How does an antibody grip a surface on which oily and charged side chains lie side by side? This site on PduU, a bacterial microcompartment shell protein from Salmonella typhi, mixes isoleucines, leucine and methionines with acidic and basic residues across helices, strands and loops. A binder has to cover the nonpolar parts without stranding the charges away from water.

The target sequence: MERQPTTDRMIQEYVPGKQVTLAHLIANPGKDLFKKLGLQDAVSAIGILTITPSEASIIACDIATKSGAVEIGFLDRFTGAVVLTGDVSAVEYALKQVTRTLGEMMQFTTCSITRT

The starting antibody Fv: VH: QVQLVQSGAEVKKPGASVKVSCKASGYTFIYYSINWVRQATGQGLEWMGWITPYIGSTGYAQKFQGRVTMTRNTSISTAYMELSSLRSEDTAVYYCARLDFQGRDYFLDYWGQGTTVTVSS VL: QSVLTQPPSVSAAPGQKVTISCSGSSSNIGRHGVSWYQQLPGTAPKLLIYDSSSRPSGIPDRFSGSKSGTSATLGITGLQTGDEADYYCGTQEGPSRTGWVFGGGTKLTVL

Folding the sequences together gives this model.
């Protein structure tokens, strides 16, 4: 009964309680979306993060704002939701820096950056 | 309850250094930046710099570049500010304060009790 | 010398109203929310107003804040002798939030 050494995925880890559950880039969003999110217009990208534990979203905002020319459109530290605005390249870079720092320095489980 | 407790008063001679500690409790220390602000007698508040405890990165006001070092020990939830080459004009109360964020902006929501540093010849 | 300009003092009688102004620039107040800090004699500053107009829990509604353009205002109604303090406005500087700037402080005297 030796078939496969398939136990590797059991040590690659989802680490409960510390994770980035969403990292998403919306390039060139429509003006309706800005209004529905209560954001200032005149930006070319929106970045969205959701983070657990929710208080760690404050770190994400700190990392993002220090990584480049992005603004915090919104933070809800009770849900862990963060909305970033800026140029497409700036928002993408900020999302990468947040996920990299949380993953590498603080051992969060992270996710791929998705985009639309 | 969020609390920041600072080390006691210091008397120093010109040219010496001082290191002030700020022990945090009642919250998760690594999630919030600590800012240092000083106030000379009869004067206003003067921002000195910040430290982010999760990675130890810092930003200093230009006036203090080269003389100030901010560090932390995350295992005991303590931030430190060290000011070197002291002069009489460095006589002040030194505060640590927690940087918080809600909605769309940052603010300094909890402050330590202050540490008086006197520099006299 | 302070980046934000406040009047050095204001005064009014108990029960009256005062306002304290805070003038800055497009790189600070024009971009970011304003927080106000109360410093009672011999004590550390205490957060009074954040995000220009919001009150932390425990701050009575006779304290109010507003912001317009590059200026902010703290309003205090129903003055009490316990309101005698120094009041500071503060905000962050620049688009990358490189640090804090404060007003020079306003001494409130309740006569």
């Amino acid at each position: 009964m030796e078939r496969q050494p398939t136990t590797d995925r059991m040590i690659q880890e989802y680490v409960p309680g510390k994770q980035v559950t969403l990292a998403h880039l919306i390039a060139n969003p429509g003006k309706d979306l800005f209004k529905k999110l209560g954001l200032q217009d005149a930006v070319s990208a929106i970045g969205i993060l959701t983070i657990t534990p929710s208080e760690a979203s404050i770190i994400a905002c700190d990392i993002a704002t220090k990584s480049g020319a992005v603004e915090i459109g919104f933070l809800d530290r009770f849900t862990g939701a963060v909305v970033l605005t800026g140029d497409v390249s700036a928002v993408e870079y900020a999302l990468k820096q947040v996920t990299r720092t949380l993953g590498e320095m603080m051992q969060f489980t992270t996710c791929s950056i998705t985009r639309t | 309850q969020v609390q920041l407790v600072q080390s006691g008063a210091e008397v120093k001679k010109p040219g010496a250094s001082v290191k002030v500690s700020c022990k945090a409790s009642g919250y998760t220390f690594i999630y919030y930046s600590i800012n240092w602000v000083r106030q000379a007698t009869g004067q206003g508040l003067e921002w000195m710099g910040w430290i982010t405890p999760y990675i130890g990165s810092t930003g200093y006001a230009q006036k203090f570049q080269g003389r100030v070092t901010m560090t932390r020990n995350t295992s005991i939830s303590t931030a430190y500010m060290e000011l070197s080459s002291l002069r009489s004009e460095d006589t002040a109360v030194y505060y640590c304060a927690r940087l918080d964020f809600q909605g769309r902006d940052y603010f300094l929501d909890y402050w330590g009790q202050g540490t008086t540093v006197t520099v006299s010849s | 010398q302070s980046v934000l300009t406040q009047p050095p003092s204001v005064s009014a009688a108990p029960g009256q109203k005062v306002t304290i102004s805070c003038s800055g620039s497009s790189s600070n107040i024009g971009r970011h929310g304003v927080s106000w800090y109360q410093q009672l004699p011999g004590t550390a500053p205490k957060l009074l107003i954040y995000d220009s107009s919001s009150r932390p829990s425990g701050i009575p509604d006779r304290f109010s804040g507003s912001k317009s353009g590059t200026s902010a205002t703290l309003g205090i109604t129903g003055l009490q002798t316990g309101d005698e303090a120094d009041y500071y406005c503060g905000t962050q500087e620049g688009p990358s939030r490189t640090g804090w700037v404060f007003g020079g402080g306003t001494k409130l005297t309740v006569l």

Numbering runs sequentially along each chain rather than by an antibody scheme. Every structure and every effect on binding here comes from computation, not experiment.

Round 1. Does heavy-chain phenylalanine 101 to leucine impair binding to the target?

Prediction: No, it improves binding. The phenylalanine rests against the target's Ile72 and Leu75, whereas leucine meets Leu75 and Cys61, and heavy-chain Arg104 gains a hydrogen bond to the target's Gly73 backbone. A smaller, branched side chain may fit better between helix and strand. We carry it forward.

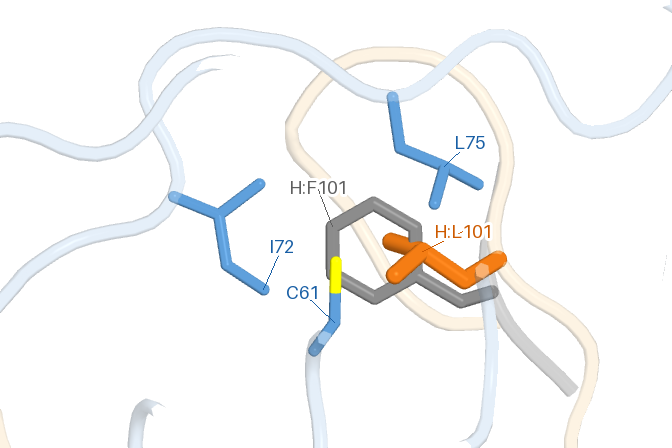
Heavy-chain phenylalanine 101 (gray) to leucine (orange), with target Cys61, Ile72 and Leu75 in blue. The close-ups each come from a single predicted structure, whose polar contacts are dashed; some don't hold up in repeat predictions, and the text doesn't count them.

Round 2. How would binding shift with heavy-chain tyrosine 106 to asparagine?

Prediction: It would likely weaken sharply. The tyrosine lies against the target's Ile72, which a short polar amide probably covers poorly. The variant cannot be placed reliably on the target, so its contacts are unknown. Tyrosine stays.

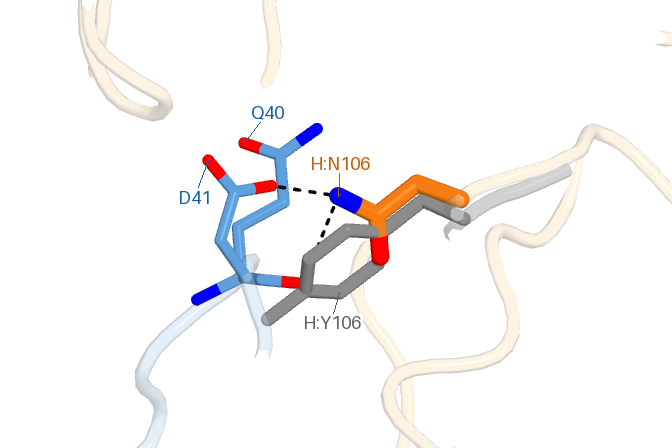
Heavy-chain tyrosine 106 to asparagine, the old binder overlaid on the new pose, with target Gln40 and Asp41.

Round 3. For heavy-chain tyrosine 31 to phenylalanine, which way does binding move, if at all?

Prediction: Neither way, appreciably. Both rings touch the target's Pro53, Glu55, Ala56, Ile59 and Met106, suggesting that the hydroxyl adds little here. We keep tyrosine.

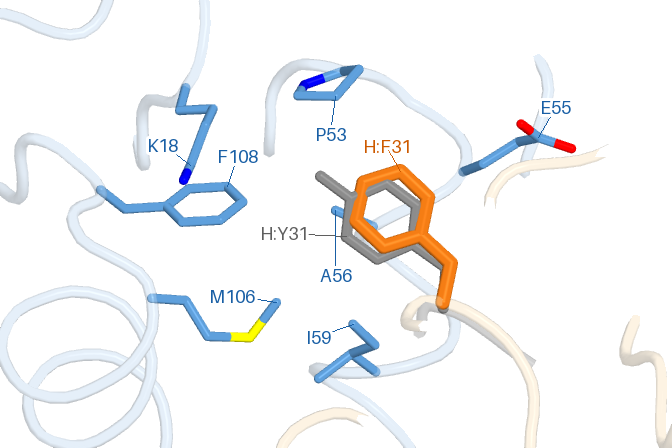
Heavy-chain tyrosine 31 to phenylalanine, with target residues including Pro53, Glu55, Ala56, Ile59 and Met106.

Round 4. Is heavy-chain aspartate 100 to tryptophan likely to harm binding?

Prediction: Yes, likely very harmful. Aspartate forms a salt bridge with the target's Arg77, while the tryptophan variant has no dependable pose. Either lost charge or added bulk could be responsible. We set it aside.

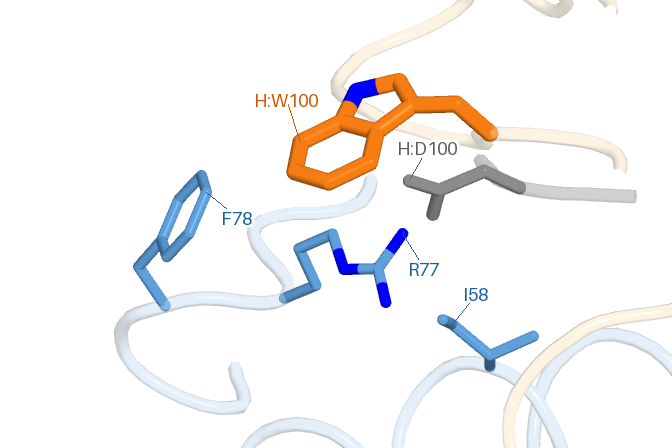
Heavy-chain aspartate 100 to tryptophan, with target Ile58, Arg77 and Phe78.

Round 5. Does heavy-chain aspartate 100 to alanine, together with light-chain glutamate 93 to asparagine, enhance binding?

Prediction: Yes, it enhances binding. Alanine gives up the salt bridge and only grazes the target's Arg77, while heavy-chain Gln102 gains a hydrogen bond to target Asp76. Light-chain position 93 makes no lasting contact before or after. We cannot divide the credit, but the bridge appears dispensable, so tryptophan's problem is probably bulk. Both mutations go forward.

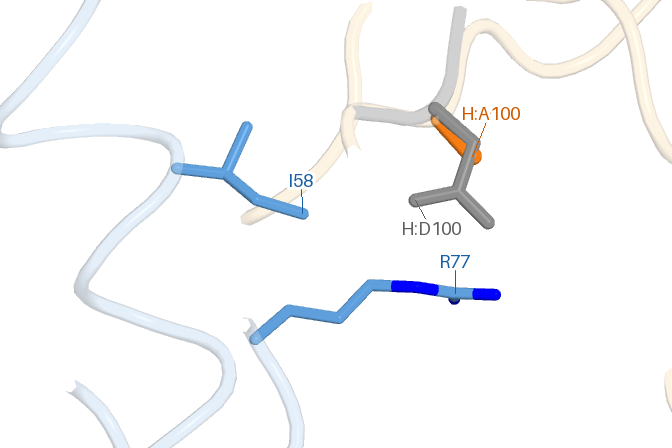
Heavy-chain aspartate 100 to alanine, with target Ile58 and Arg77.

Round 6. Does heavy-chain tyrosine 54 to phenylalanine impair binding?

Prediction: Yes, severely. Tyrosine hydrogen-bonds to the target's Asp62 and sits against Ile59, Ile63 and Met106. Phenylalanine lacks that bond and contacts target Met105 and Met106, so the hydroxyl may help position the ring along the helix. Tyrosine stays.

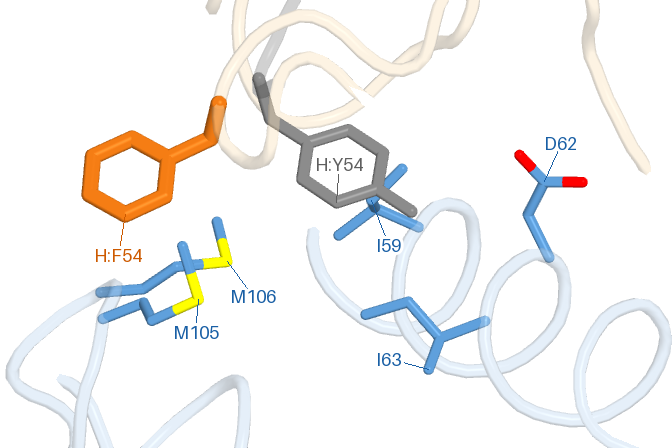
Heavy-chain tyrosine 54 to phenylalanine, with target Ile59, Asp62, Ile63, Met105 and Met106.

Round 7. How would binding shift with heavy-chain tyrosine 106 to phenylalanine?

Prediction: It would likely weaken. In the best design so far, this tyrosine merely brushes the target's Asp62 and Ile72. Phenylalanine presses against both and Cys61, but heavy-chain Tyr54 loses its bond to Asp62, and it and heavy-chain Tyr31 stop packing against target Ile59. The closer local fit may come at the neighbours' expense. We leave it behind.

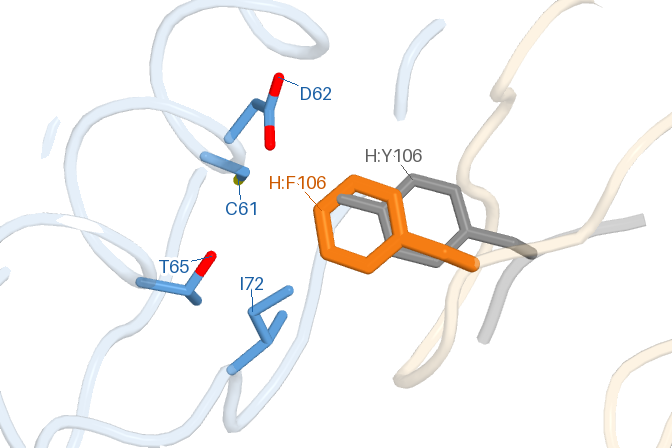
Heavy-chain tyrosine 106 to phenylalanine, with target Cys61, Asp62, Thr65 and Ile72.

Round 8. For heavy-chain tyrosine 54 to histidine plus heavy-chain aspartate 109 to threonine, which way does binding move?

Prediction: Steeply downward. The variant has no reliable pose. Since the aspartate only skims the target's Arg77, losing tyrosine's hold on the helix is the likelier cause, though the two mutations are not separated. Neither is kept.

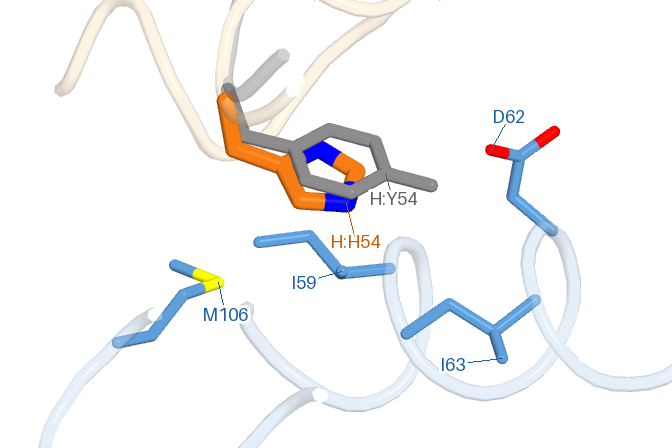
Heavy-chain tyrosine 54 to histidine, with target Ile59, Asp62, Ile63 and Met106.

Round 9. Is heavy-chain tyrosine 31 to asparagine, with light-chain arginine 97 to tyrosine, likely to be harmful?

Prediction: Yes, likely very harmful. Asparagine removes the ring covering the target's patch around Pro53 and Ala56, while the arginine being replaced hardly reaches target Ile72. The missing ring is a plausible cause, but without a trustworthy structure or separate tests it remains a suspicion. We drop both.

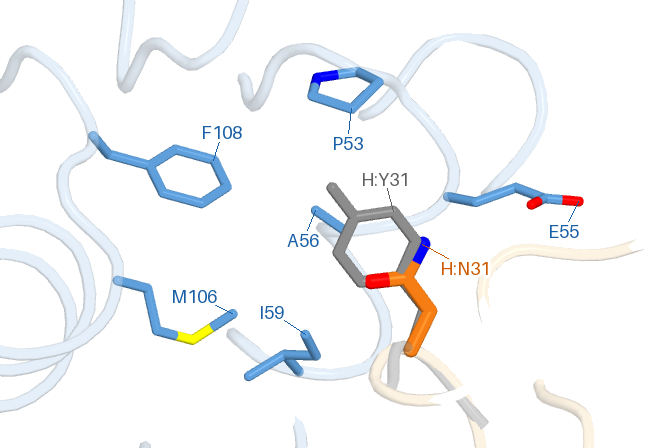
Heavy-chain tyrosine 31 to asparagine, with target Pro53, Glu55, Ala56, Ile59, Met106 and Phe108.

Round 10. Does heavy-chain isoleucine 55 to serine, with heavy-chain alanine 100 to aspartate, enhance binding?

Prediction: No, it reduces binding. Serine retains little of isoleucine's contact with the target's Met105. Aspartate restores the salt bridge to target Arg77, while heavy-chain Tyr54 loses its bond to target Asp62. A salt bridge need not bring a net gain, since both charges must shed water to form it. Neither mutation stays.

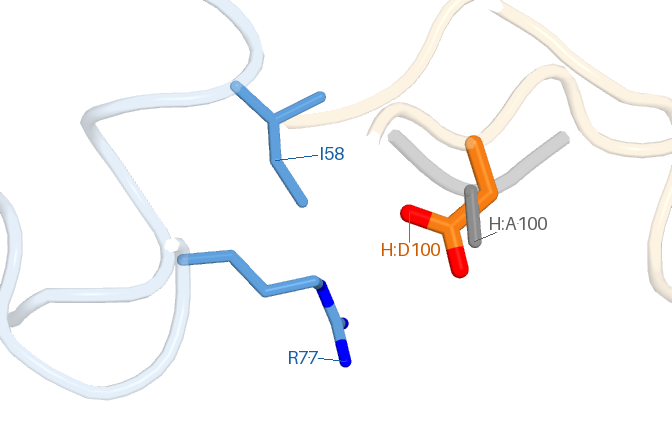
Heavy-chain alanine 100 to aspartate, with target Ile58 and Arg77.

Round 11. Does heavy-chain isoleucine 30 to tryptophan, with heavy-chain arginine 104 to tyrosine, impair binding?

Prediction: Yes, greatly. The isoleucine leans on the target's Met106, and the arginine lightly touches target Gly38, Ile72 and Gly73. No convincing pose emerges with the two aromatics, either of which might crowd the interface. We discard the pair.

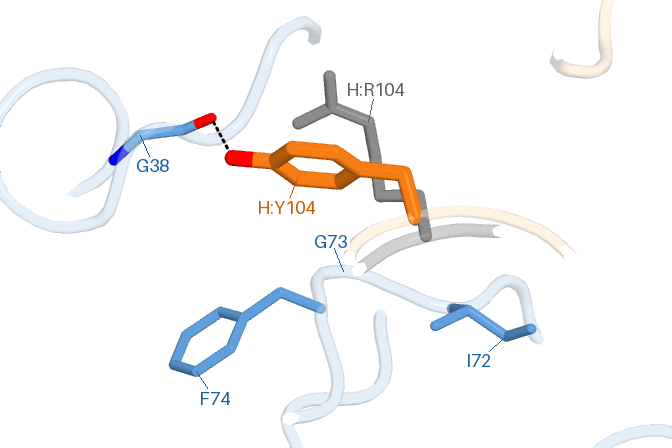
Heavy-chain arginine 104 to tyrosine, with target Gly38, Ile72, Gly73 and Phe74.

Round 12. How would binding shift with light-chain arginine 31 to phenylalanine?

Prediction: It would probably not shift. A salt bridge to the target's Glu71 disappears and phenylalanine finds no steady partner, while heavy-chain Tyr106 settles against target Ile72. Either the bridge is worth little or that packing compensates. Arginine stays.

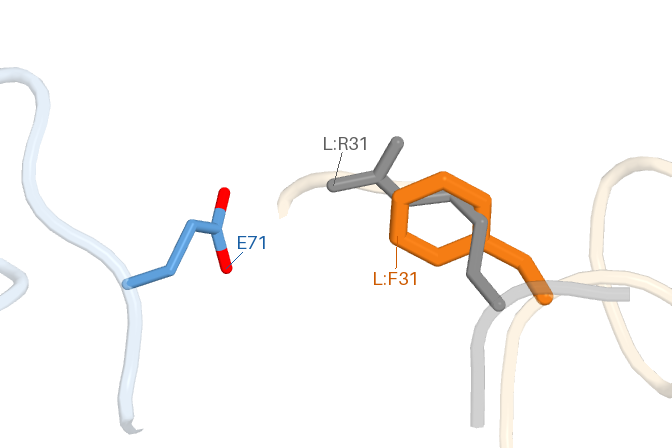
Light-chain arginine 31 to phenylalanine, with target Glu71.

Round 13. For heavy-chain glutamine 102 to histidine, what is the direction of any change?

Prediction: Downward, by a wide margin. Glutamine hydrogen-bonds to the target's Asp76 and to both the side chain and backbone of Arg77, and lies against Phe78. The histidine variant cannot be positioned with confidence, perhaps because a rigid ring cannot reproduce the flexible amide's bonds. We keep glutamine.

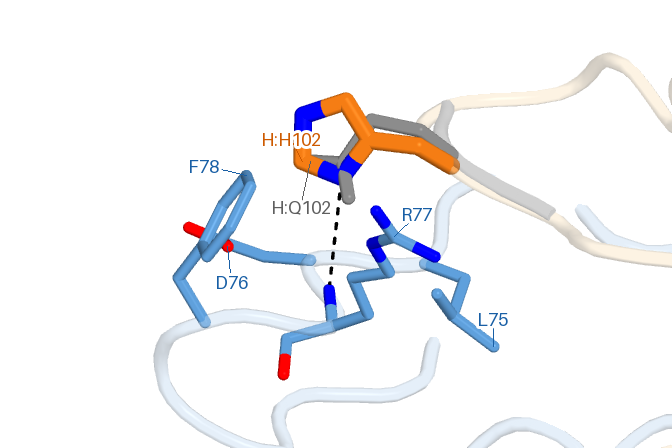
Heavy-chain glutamine 102 to histidine, with target Leu75, Asp76, Arg77 and Phe78.

Round 14. Is heavy-chain isoleucine 55 to serine, on its own, likely to be harmful?

Prediction: No, likely neutral. Contact with the target's Met105 fades at little apparent cost. This points to heavy-chain Asp100, alone or in combination, as the liability in round 10. The best design so far is unchanged.

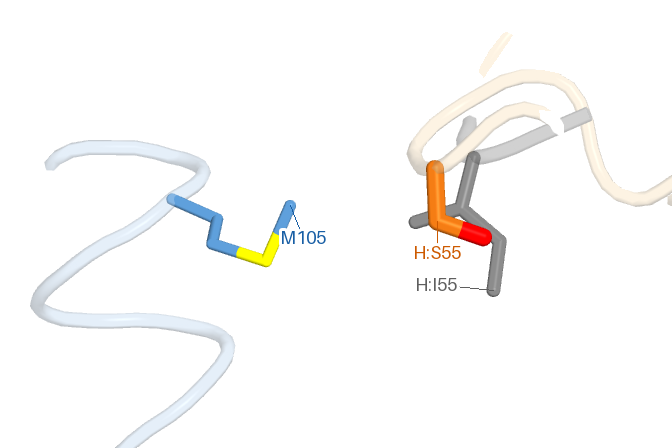
Heavy-chain isoleucine 55 to serine, with target Met105.

Round 15. Does heavy-chain tyrosine 31 to phenylalanine, with heavy-chain tyrosine 54 to phenylalanine, enhance binding?

Prediction: No, it reduces binding drastically. Both rings lose their hydroxyls, including the one bonded to the target's Asp62, and the pose becomes uncertain. Singly, the first mutation is predicted to be neutral and the second very damaging, so position 54 probably accounts for the loss. Both tyrosines stay.

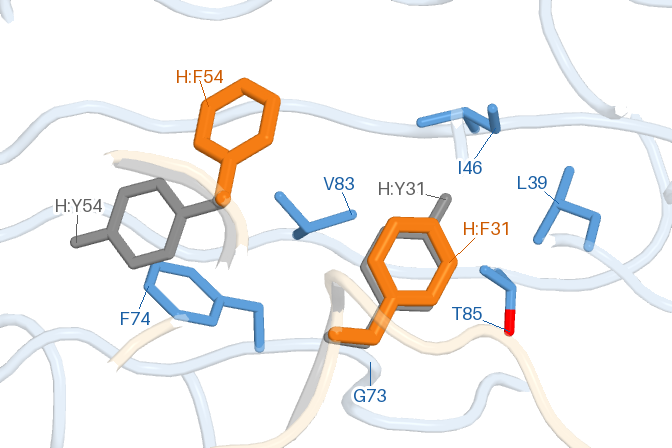
Heavy-chain tyrosines 31 and 54 to phenylalanine, the old binder overlaid on the new pose, with target Leu39, Ile46, Gly73, Phe74, Val83 and Thr85.

Round 16. Does heavy-chain tyrosine 106 to tryptophan impair binding?

Prediction: No, binding is left about intact. Tryptophan replaces tyrosine's glancing contacts with packing against the target's Ile58, Cys61, Asp62 and Ile72. Heavy-chain Tyr54 again loses its bond to Asp62, but the broader packing and new hydrogen bonds elsewhere, to target Thr65 and Lys66, may offset that. We retain tyrosine.

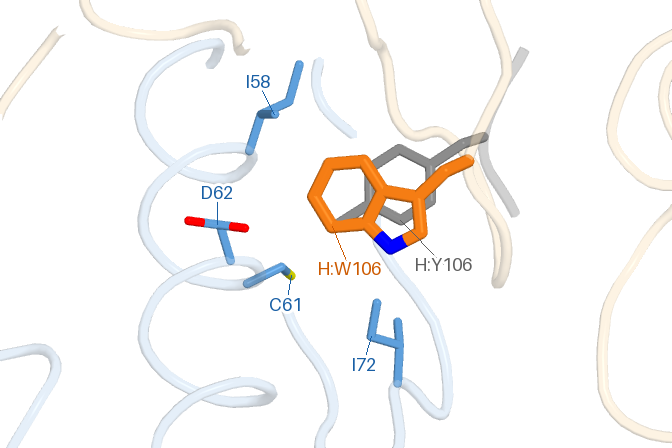
Heavy-chain tyrosine 106 to tryptophan, with target Ile58, Cys61, Asp62 and Ile72.

Round 17. How would binding shift with light-chain proline 56 to glutamine and light-chain glutamine 92 to arginine?

Prediction: It would likely weaken. Neither position steadily touches the target, before or after. Heavy-chain Leu101 loses contact with target Ile58 while other contacts form, which does not clearly explain the result. Neither mutation is kept.

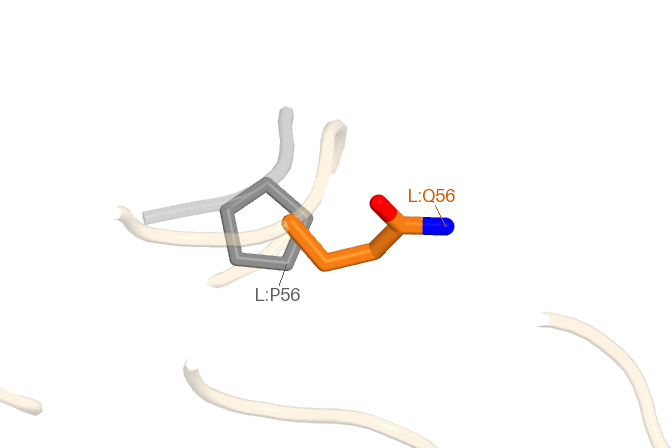
Light-chain proline 56 to glutamine, with no target residue near enough to draw.

Round 18. For heavy-chain isoleucine 55 to aspartate plus light-chain threonine 98 to lysine, which way does binding move?

Prediction: Upward, as binding improves. Aspartate trades contact with the target's Met105 for a salt bridge to Lys66, despite lying near the like-charged Asp62, and heavy-chain Ser57 gains a hydrogen bond to that same lysine. Light-chain position 98 has no steady contact in either form. Engaging target Lys66 is a plausible explanation, but neither mutation is tested alone. Both go forward.

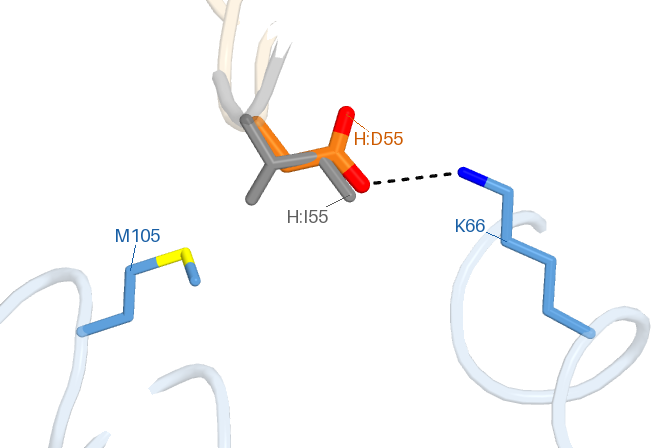
Heavy-chain isoleucine 55 to aspartate, with target Lys66 and Met105.

Round 19. Is heavy-chain serine 57 to aspartate likely to be harmful?

Prediction: No, likely slightly beneficial. The hydrogen bond to the target's Lys66 becomes a salt bridge. Light-chain Arg97 now pairs with target Glu71, and light-chain Lys98 with target Asp62, although it also approaches the positive Lys66. That repulsion may limit the gain. We keep the aspartate.

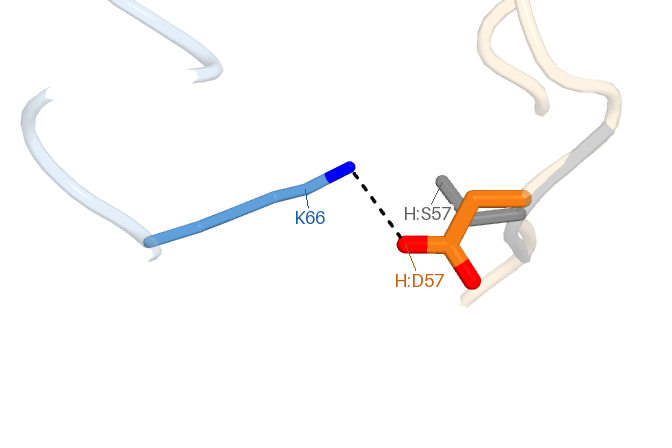
Heavy-chain serine 57 to aspartate, with target Lys66.

This variant is the best overall, predicted to bind far better than the start. It carries heavy-chain Asp55, Asp57, Ala100 and Leu101, with light-chain Asn93 and Lys98.

Its sequence: VH: QVQLVQSGAEVKKPGASVKVSCKASGYTFIYYSINWVRQATGQGLEWMGWITPYDGDTGYAQKFQGRVTMTRNTSISTAYMELSSLRSEDTAVYYCARLALQGRDYFLDYWGQGTTVTVSS VL: QSVLTQPPSVSAAPGQKVTISCSGSSSNIGRHGVSWYQQLPGTAPKLLIYDSSSRPSGIPDRFSGSKSGTSATLGITGLQTGDEADYYCGTQNGPSRKGWVFGGGTKLTVL

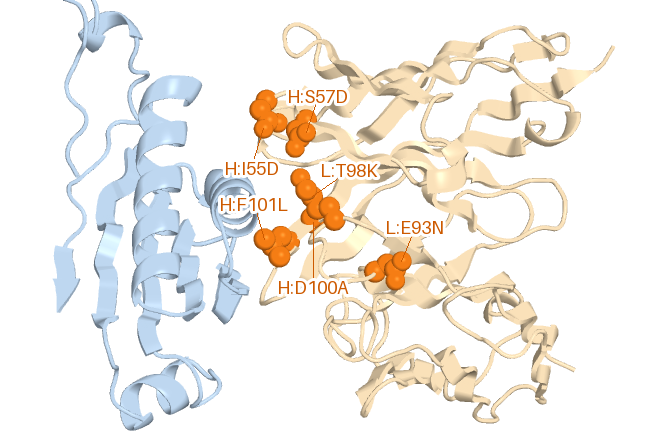
The whole final complex, with the target pale blue, the binder pale orange and side chains that differ from the start as orange spheres.

So what does this target want? The predictions favor an interface carried mainly by the heavy chain. Against the target's helix, they favor an aromatic ring at heavy-chain 31, where the hydroxyl is optional, and tyrosine at heavy-chain 54, within reach of target Asp62. Between helix and strand, they prefer leucine to phenylalanine at heavy-chain 101, followed by glutamine at 102 to bond with target Asp76 and Arg77. Heavy-chain 106 does best with tyrosine or tryptophan, both large rings with a polar group. Heavy-chain Tyr32 and Gly103 supply further hydrogen bonds, though neither is varied.

As for charge, the predictions favor aspartates at heavy-chain 55 and 57 facing target Lys66, and a small neutral residue at heavy-chain 100, with the caution that the gains at 55 and 100 come alongside light-chain mutations. They argue against bulk at heavy-chain 100, phenylalanine at 54, histidine at 102, and asparagine or phenylalanine at 106, and against counting on any added contact without checking what its neighbours lose.